# An antibody interface with a ribonuclease P protein, replacement by replacement

The target is the protein component of ribonuclease P from Verrucomicrobiota: MSQNFKRSVRLLKKVEFQEVKKSSNKTRSLYFWGQARVLPSTCLPKLGIITTRRLGPAHERNRARRLVRELFRKNILKIQNGTSLIILPRKNILDSTYKTLEAEFIAFLGKLQTLK

The starting binder is an antibody Fv: VH: DVQLQESGPSLVKPSQTLSLTCSVTGDSVSRYEWSWIRKFPGNRLEYMGYVDELDLTFYNPSLKSRISITRDTSKNQYYLDLNSVTTEDTATYYCANGLLSYWGQGTLVTVSA VL: DIVLTQSPATLSVTPGNSVSLSCRASQSIYFALHWYQQKSHESPRLLIKYADILESGIPSRFRGRGRGTRFRLSINSVETEDFGMYFCQQTFGNLLTFGGGTKLEIK

Predicted complex (target, then binder):
Amino acid sequence: MSQNFKRSVRLLKKVEFQEVKKSSNKTRSLYFWGQARVLPSTCLPKLGIITTRRLGPAHERNRARRLVRELFRKNILKIQNGTSLIILPRKNILDSTYKTLEAEFIAFLGKLQTLK
Amino acid sequence: DVQLQESGPSLVKPSQTLSLTCSVTGDSVSRYEWSWIRKFPGNRLEYMGYVDELDLTFYNPSLKSRISITRDTSKNQYYLDLNSVTTEDTATYYCANGLLSYWGQGTLVTVSA
Amino acid sequence: DIVLTQSPATLSVTPGNSVSLSCRASQSIYFALHWYQQKSHESPRLLIKYADILESGIPSRFRGRGRGTRFRLSINSVETEDFGMYFCQQTFGNLLTFGGGTKLEIK
């Protein structure tokens, strides 16, 4: 099974983002802001990433997006099917090891009640 | 690399406002979260709250609306104001980064008439 | 509020022996449990983050385990500089909370 960040697991449409943003299921940690919707479905989880200019210059925003994609890709099989997830990375993500970020990401998904 | 240092009075009278300053070097208070924690006599630690890079705050509900945490990015400092103190607010006060990986040295504040 | 209960309150040990300290959470906090050491007249020092990740610069004789509600800190072959207070702390809840501490003292 591929861990690549394929188009089929991206939250691509404005309507898809808006549907997740209606959910009251949201939380914050030192590394992420996040919001999720879980529907009864066999579809793989989908991810949308939002970075704002407050995070930093473009190369830092791109690195943050890449880190979140990697966290999602490596852990997608731990996430409930039918989950749509929006992640806003915080700047702390850039100054942390992958091992630390992955441990927090798993706890974060648990807080959002999105883990299998 | 990151260093934090608390400063302020060591003695405060009941009903007054406890005001402390945290001076930060090696990083900027314009980024991330910056926290206050206190340690009561008897070794109980209590998280008080934070201010973040957007001036959003979180406060421990037990402190209700007595607490205010603010920052001054031009001085690279952030502040604790705790209103209407009682002797139960006697503690060692620490500033720390949001990850609680860097702590100041701590400052003992005694609330006594 | 997420309550962290540490046991024992005090642990007496002869240097060279190994010890294990417990922390129990009132609800599942997954891996979001961290361990701190505080020696007399010092600020807290982060030892272990996210249950089992050793902080940089911390000796490998310190080891963390656990997930969910039950966590342990082990110290293999306690050294004289290890005496002091140990606190667990969680970052799962909106309010960060600490355990009541375990005092490690010389026997």

All structures and binding effects described here are computed predictions, and none has been measured. Numbering runs sequentially along each chain, not by an antibody convention. Binder residues are marked heavy-chain or light-chain.

The site has two parts. The heavy chain faces a largely basic surface, including target R28, R54, R90 and K91, with target L30, Y31, N92 and D95 alongside. The light chain lies mostly against a helical stretch from target K99 to K111 and reaches target L115 in a loop. Each mutant is made from the best design so far, the incumbent, and compared with it.

## Light-chain aromatics along the helix

The first mutant combines light-chain Y30F and F92L. The tyrosine rests against target A107, G110 and L115, while the phenylalanine lies on target G110 and K111 and makes a backbone hydrogen bond to the latter. Against the target, this mutant is predicted to perform far worse than the incumbent, and it is dropped. No reliable bound arrangement emerges, so the blame cannot be divided between the lost hydroxyl and the lost ring.

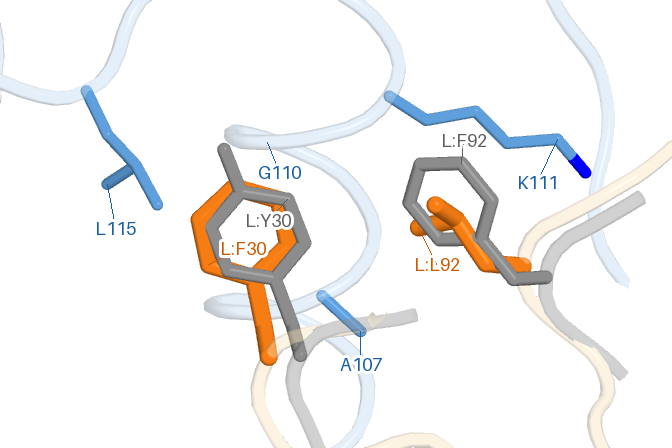
Light-chain Y30F and F92L near target A107, G110, K111 and L115, with old side chains gray, new ones orange and target residues blue. In every panel, a dashed line is a polar contact in that particular model; the description keeps to bonds found in a majority of the models.

Light-chain Y30I replaces only the tyrosine over target A107, G110 and L115. The change severely hurts predicted binding, and the starting design stays. Again the complex cannot be modelled with confidence. Alanine and glycine leave a shallow surface on a helix, which a broad ring probably covers better than a short, branched side chain.

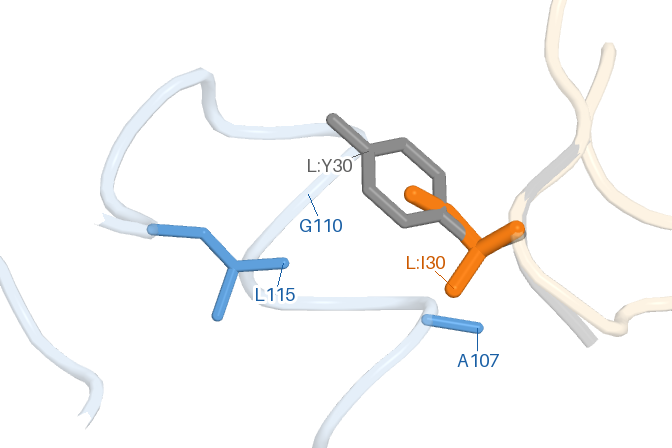
Light-chain Y30I beside target A107, G110 and L115.

The next mutant pairs heavy-chain L56F with light-chain Y50M. The leucine only grazes target R28, whereas the tyrosine contacts target T100, A103 and E104 and hydrogen-bonds to that glutamate. The mutant's computed affinity is lower than the incumbent's, so neither replacement is kept. The phenylalanine finds no lasting contact. The methionine retains target A103 and E104 but loses the hydrogen bond and target T100, which light-chain I53 picks up. Losing the tyrosine is the likelier cause, though the pair does not isolate it.

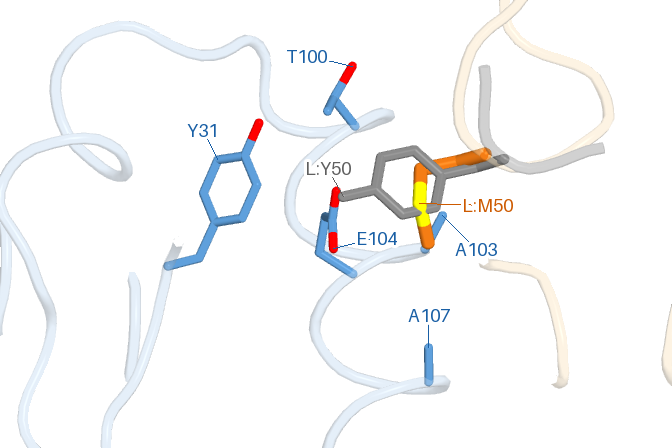
Light-chain Y50M among target Y31, T100, A103, E104 and A107.

## Around target R54, I106 and D95

Heavy-chain L54Y replaces a CDR-H2 leucine that leans on target R54. The modelled interface is plausibly more stable afterward, and this mutant becomes the incumbent. The tyrosine keeps the arginine contact and adds a hydrogen bond to target T52; elsewhere, light-chain Y50 gains contact with target Y31. Tyrosine probably suits the spot because its ring can lie along an arginine while its hydroxyl reaches a polar partner.

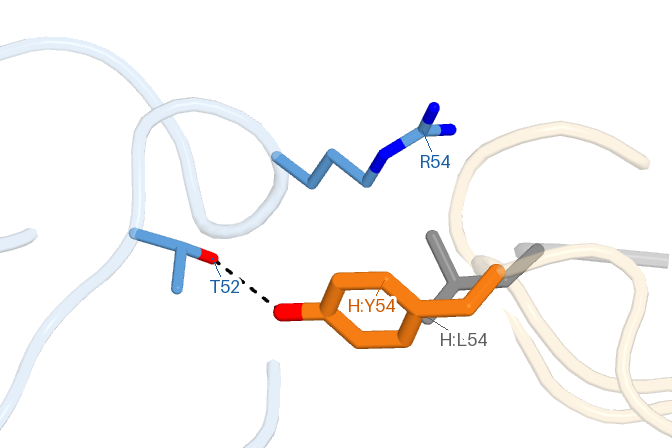
Heavy-chain L54Y with target T52 and R54.

Light-chain F31R exchanges a phenylalanine that sits against target I106. Once it is in the sequence, affinity is expected to be lower, and the incumbent stands. The arginine merely brushes target A103. The likely cost is giving up a hydrophobic contact for a charge that finds no partner.

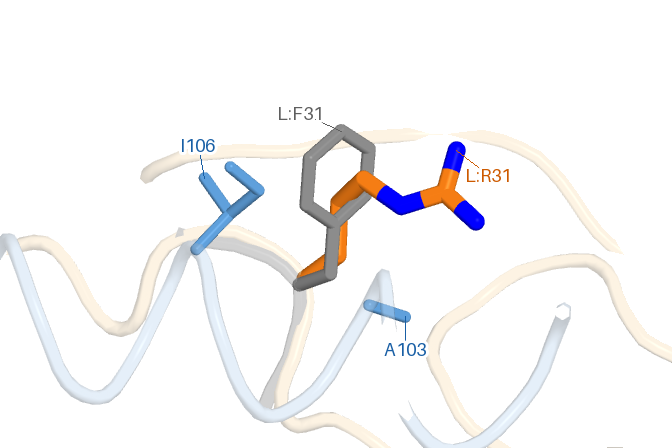
Light-chain F31R near target A103 and I106.

Heavy-chain Y32R alters a CDR-H1 tyrosine that touches target K91 and N92 and hydrogen-bonds to target D95. The mutant is predicted to gain affinity and is carried forward. The arginine forms a salt bridge with target D95, hydrogen-bonds to target N92 and still lies against target K91. These bonds apparently outweigh both the nearby lysine's like charge and the loss of a salt bridge between heavy-chain D52 and target R28.

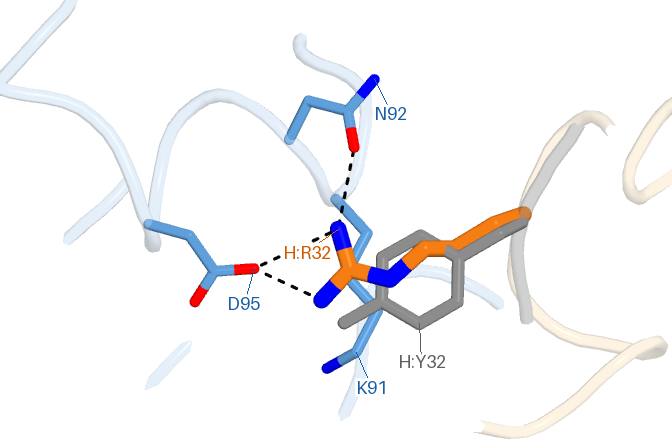
Heavy-chain Y32R with target K91, N92 and D95.

## The helix at target G110 and the surface around N92

Heavy-chain E53D comes together with light-chain Y30W. The glutamate has a salt bridge to target R90 and a backbone hydrogen bond to target R54, and the tyrosine covers target A107, G110 and L115. The mutant performs far worse than the incumbent in the prediction and is set aside. The aspartate preserves both interactions, but the tryptophan keeps only target L115. Among other shifts, heavy-chain E33 loses its salt bridge to target R28 while gaining other contacts. A poor fit of the larger ring on the helix is a reasonable inference, although the shorter acid may contribute.

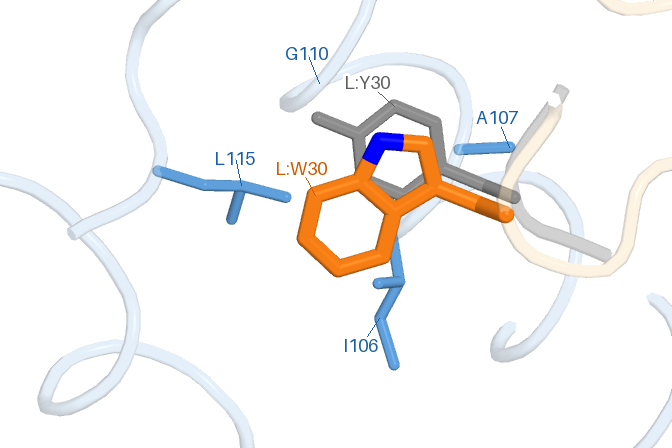
Light-chain Y30W beside target I106, A107, G110 and L115.

A triple mutant carries heavy-chain R32S and L99M with light-chain F92Y. The arginine engages target K91, N92 and D95, the leucine target L30, Y31 and N92, and the phenylalanine target A107 and K111. Together the changes greatly hurt modelled binding, and none is retained. The serine keeps just the hydrogen bond to target N92, and the methionine touches only target L30. The tyrosine holds on to target K111 and trades A107 for G110. Heavy-chain Y54 also loses its hydrogen bond. The thinned heavy-chain contacts may explain most of the loss, but no single replacement can be blamed.

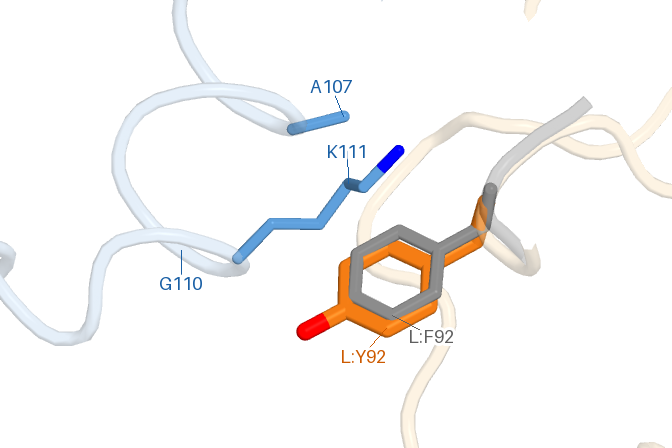
Light-chain F92Y with target A107, G110 and K111.

Heavy-chain G98D adds a side chain to a CDR-H3 glycine that scarcely reaches target L30. Predicted affinity is lower than the incumbent's, so the glycine stays. The aspartate hydrogen-bonds to target N92, but heavy-chain R31 and R32 both lose their packing against target K91. The new bond seems to come at the price of unsettling the neighboring loop.

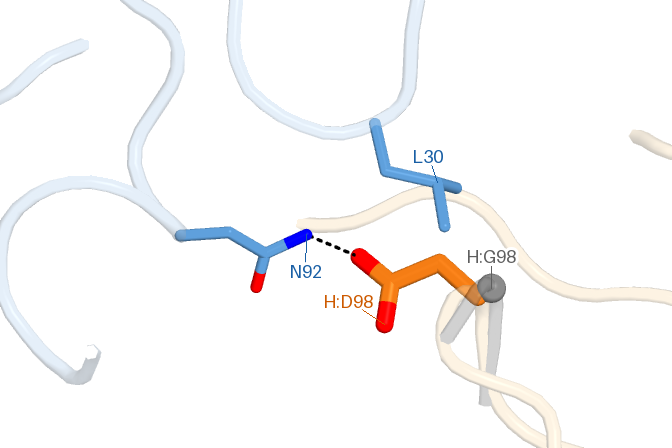
Heavy-chain G98D near target L30 and N92.

Heavy-chain R31L and R32Y replace two arginines that lie against the positively charged target K91, the second also bonding to target N92 and D95. The modelled interface is plausibly about as stable as before, and the incumbent is unchanged. Both new residues touch target K91, and the tyrosine touches target N92, but the salt bridge is gone. Since arginine is favored over tyrosine at heavy-chain position 32 when changed alone, the tie suggests that removing the positive charge at position 31 compensates.

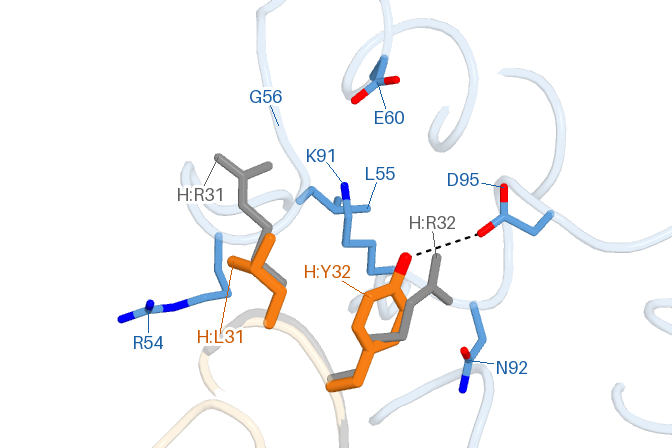
Heavy-chain R31L and R32Y amid target residues including R54, K91, N92 and D95.

## The rim of the interface

Light-chain I29V and N94E change two residues that have no persistent contact with the target. With both in the sequence, affinity is expected to be higher, and the pair joins the incumbent. The valine just grazes target A107, and the glutamate has no steady partner. Farther away, heavy-chain E53 and Y54 gain contact with target W33. The local contacts do not explain the gain; a small shift in docking or added negative charge near a basic target might.

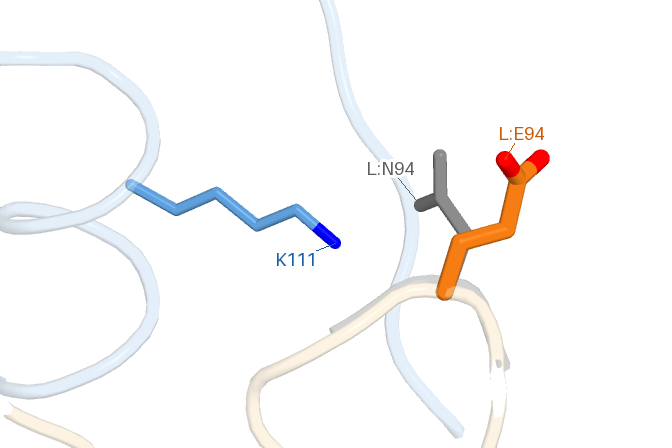
Light-chain N94E with target K111.

Heavy-chain L56I and light-chain T91S likewise alter residues with no steady hold on the target. The mutant is predicted to keep roughly the incumbent's affinity and is not adopted. Neither new side chain engages the target. Heavy-chain E33 gains contact with target L30, while the recent contacts with target W33 disappear, which suggests they matter little.

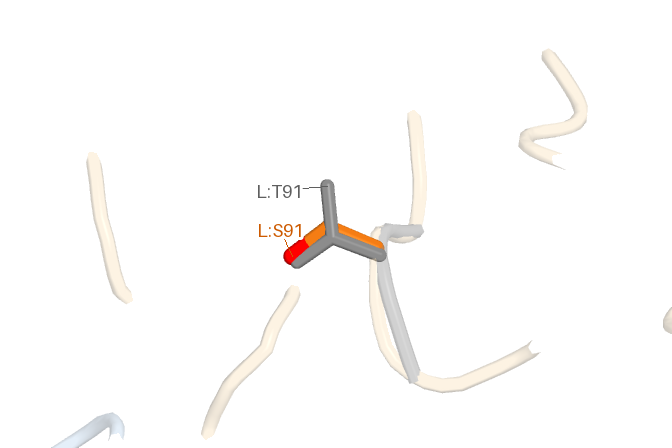
Light-chain T91S, with no target residue close enough to be drawn.

## Facing target R90 and K91

Another mutant combines heavy-chain R31D and E33I with light-chain F31R. The old arginine sits against target K91, the glutamate forms salt bridges with target R28 and R90, and the phenylalanine touches target A103 and I106. Against the target, this mutant is predicted to perform better than the incumbent, and all three replacements are carried forward.

The aspartate turns a like-charge encounter with target K91 into a salt bridge, and the isoleucine settles against target L30 and R90. Other acids take over the lost bridges: heavy-chain D52 pairs with target R90, and light-chain E94 with target R28. Light-chain R31 again only brushes target A103. Because that replacement is unfavorable alone, the heavy-chain pair probably supplies the gain, in unknown shares.

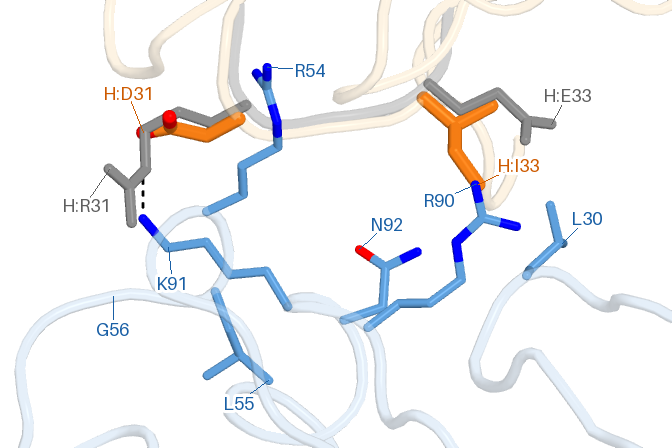
Heavy-chain R31D and E33I amid target residues including L30, R90 and K91.

Heavy-chain I33K replaces the isoleucine lying on target L30 and R90. The change hurts predicted binding and is rejected. The lysine loses both packing contacts and brings a positive charge close to target R90, while heavy-chain L99 loses touch with target N92. Repulsion and lost packing probably act together.

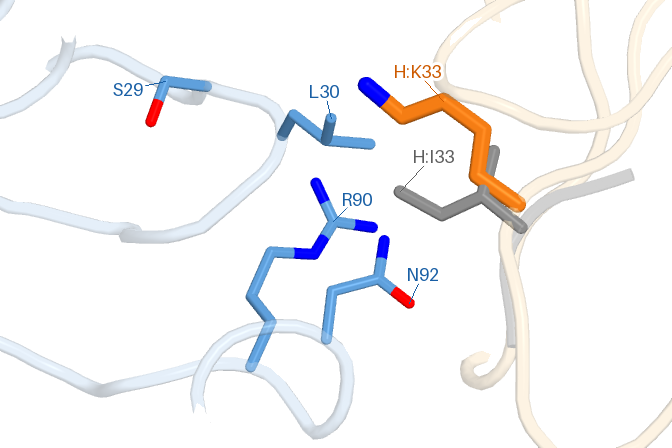
Heavy-chain I33K with target S29, L30, R90 and N92.

Heavy-chain D31E lengthens the acid paired with target K91. Computed affinity seems about the same as the incumbent's, so the aspartate remains. The glutamate keeps the salt bridge and adds some packing on the lysine, suggesting that charge matters more here than length.

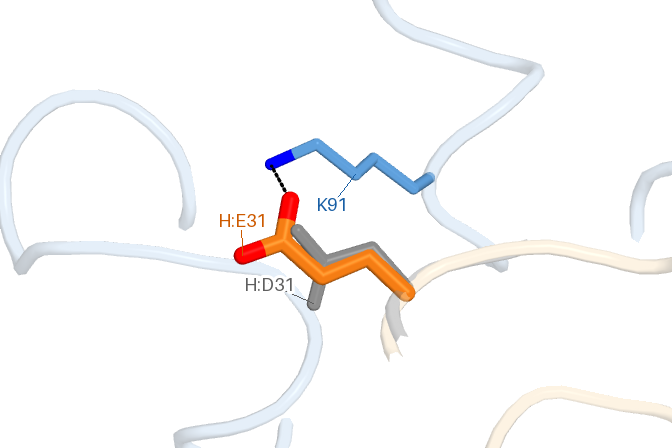
Heavy-chain D31E beside target K91.

## The whole interface

The best design carries heavy-chain R31D, Y32R, E33I and L54Y with light-chain I29V, F31R and N94E. It is predicted to bind far better than the start, with a confidently modelled interface.

Its sequence is: VH: DVQLQESGPSLVKPSQTLSLTCSVTGDSVSDRIWSWIRKFPGNRLEYMGYVDEYDLTFYNPSLKSRISITRDTSKNQYYLDLNSVTTEDTATYYCANGLLSYWGQGTLVTVSA VL: DIVLTQSPATLSVTPGNSVSLSCRASQSVYRALHWYQQKSHESPRLLIKYADILESGIPSRFRGRGRGTRFRLSINSVETEDFGMYFCQQTFGELLTFGGGTKLEIK

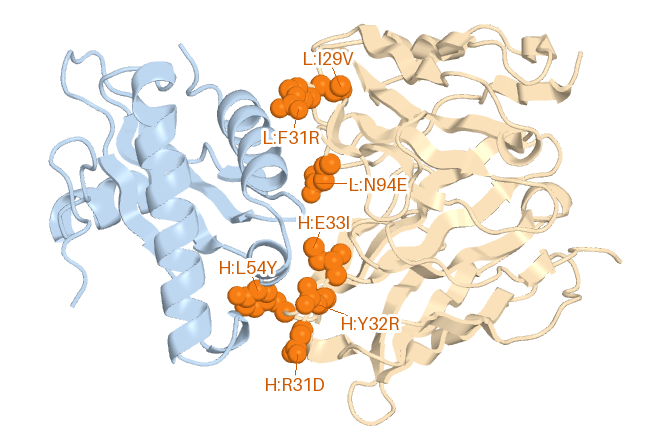
The final complex, with the target pale blue, the binder pale orange and side chains that differ from the start as orange spheres.

Along the target's helix, the predictions favor keeping light-chain Y30, Y50 and F92. The case is strongest for Y30, since every mutant that alters it fares far worse. The other two, like the hydrophobic heavy-chain L99, are changed only in combinations, so their importance is less certain.

On the basic face, the predictions favor matching charges locally: either acid at heavy-chain position 31 for target K91, but arginine at heavy-chain position 32 for target D95. They also favor tyrosine at heavy-chain position 54, and accept isoleucine at heavy-chain position 33 in a design where heavy-chain D52 and E53 and light-chain E94 pair with the target's arginines. They disfavor lysine facing target R90, aspartate in place of heavy-chain G98 and, taken alone, the exchange of light-chain F31 for arginine, even though the best design carries it.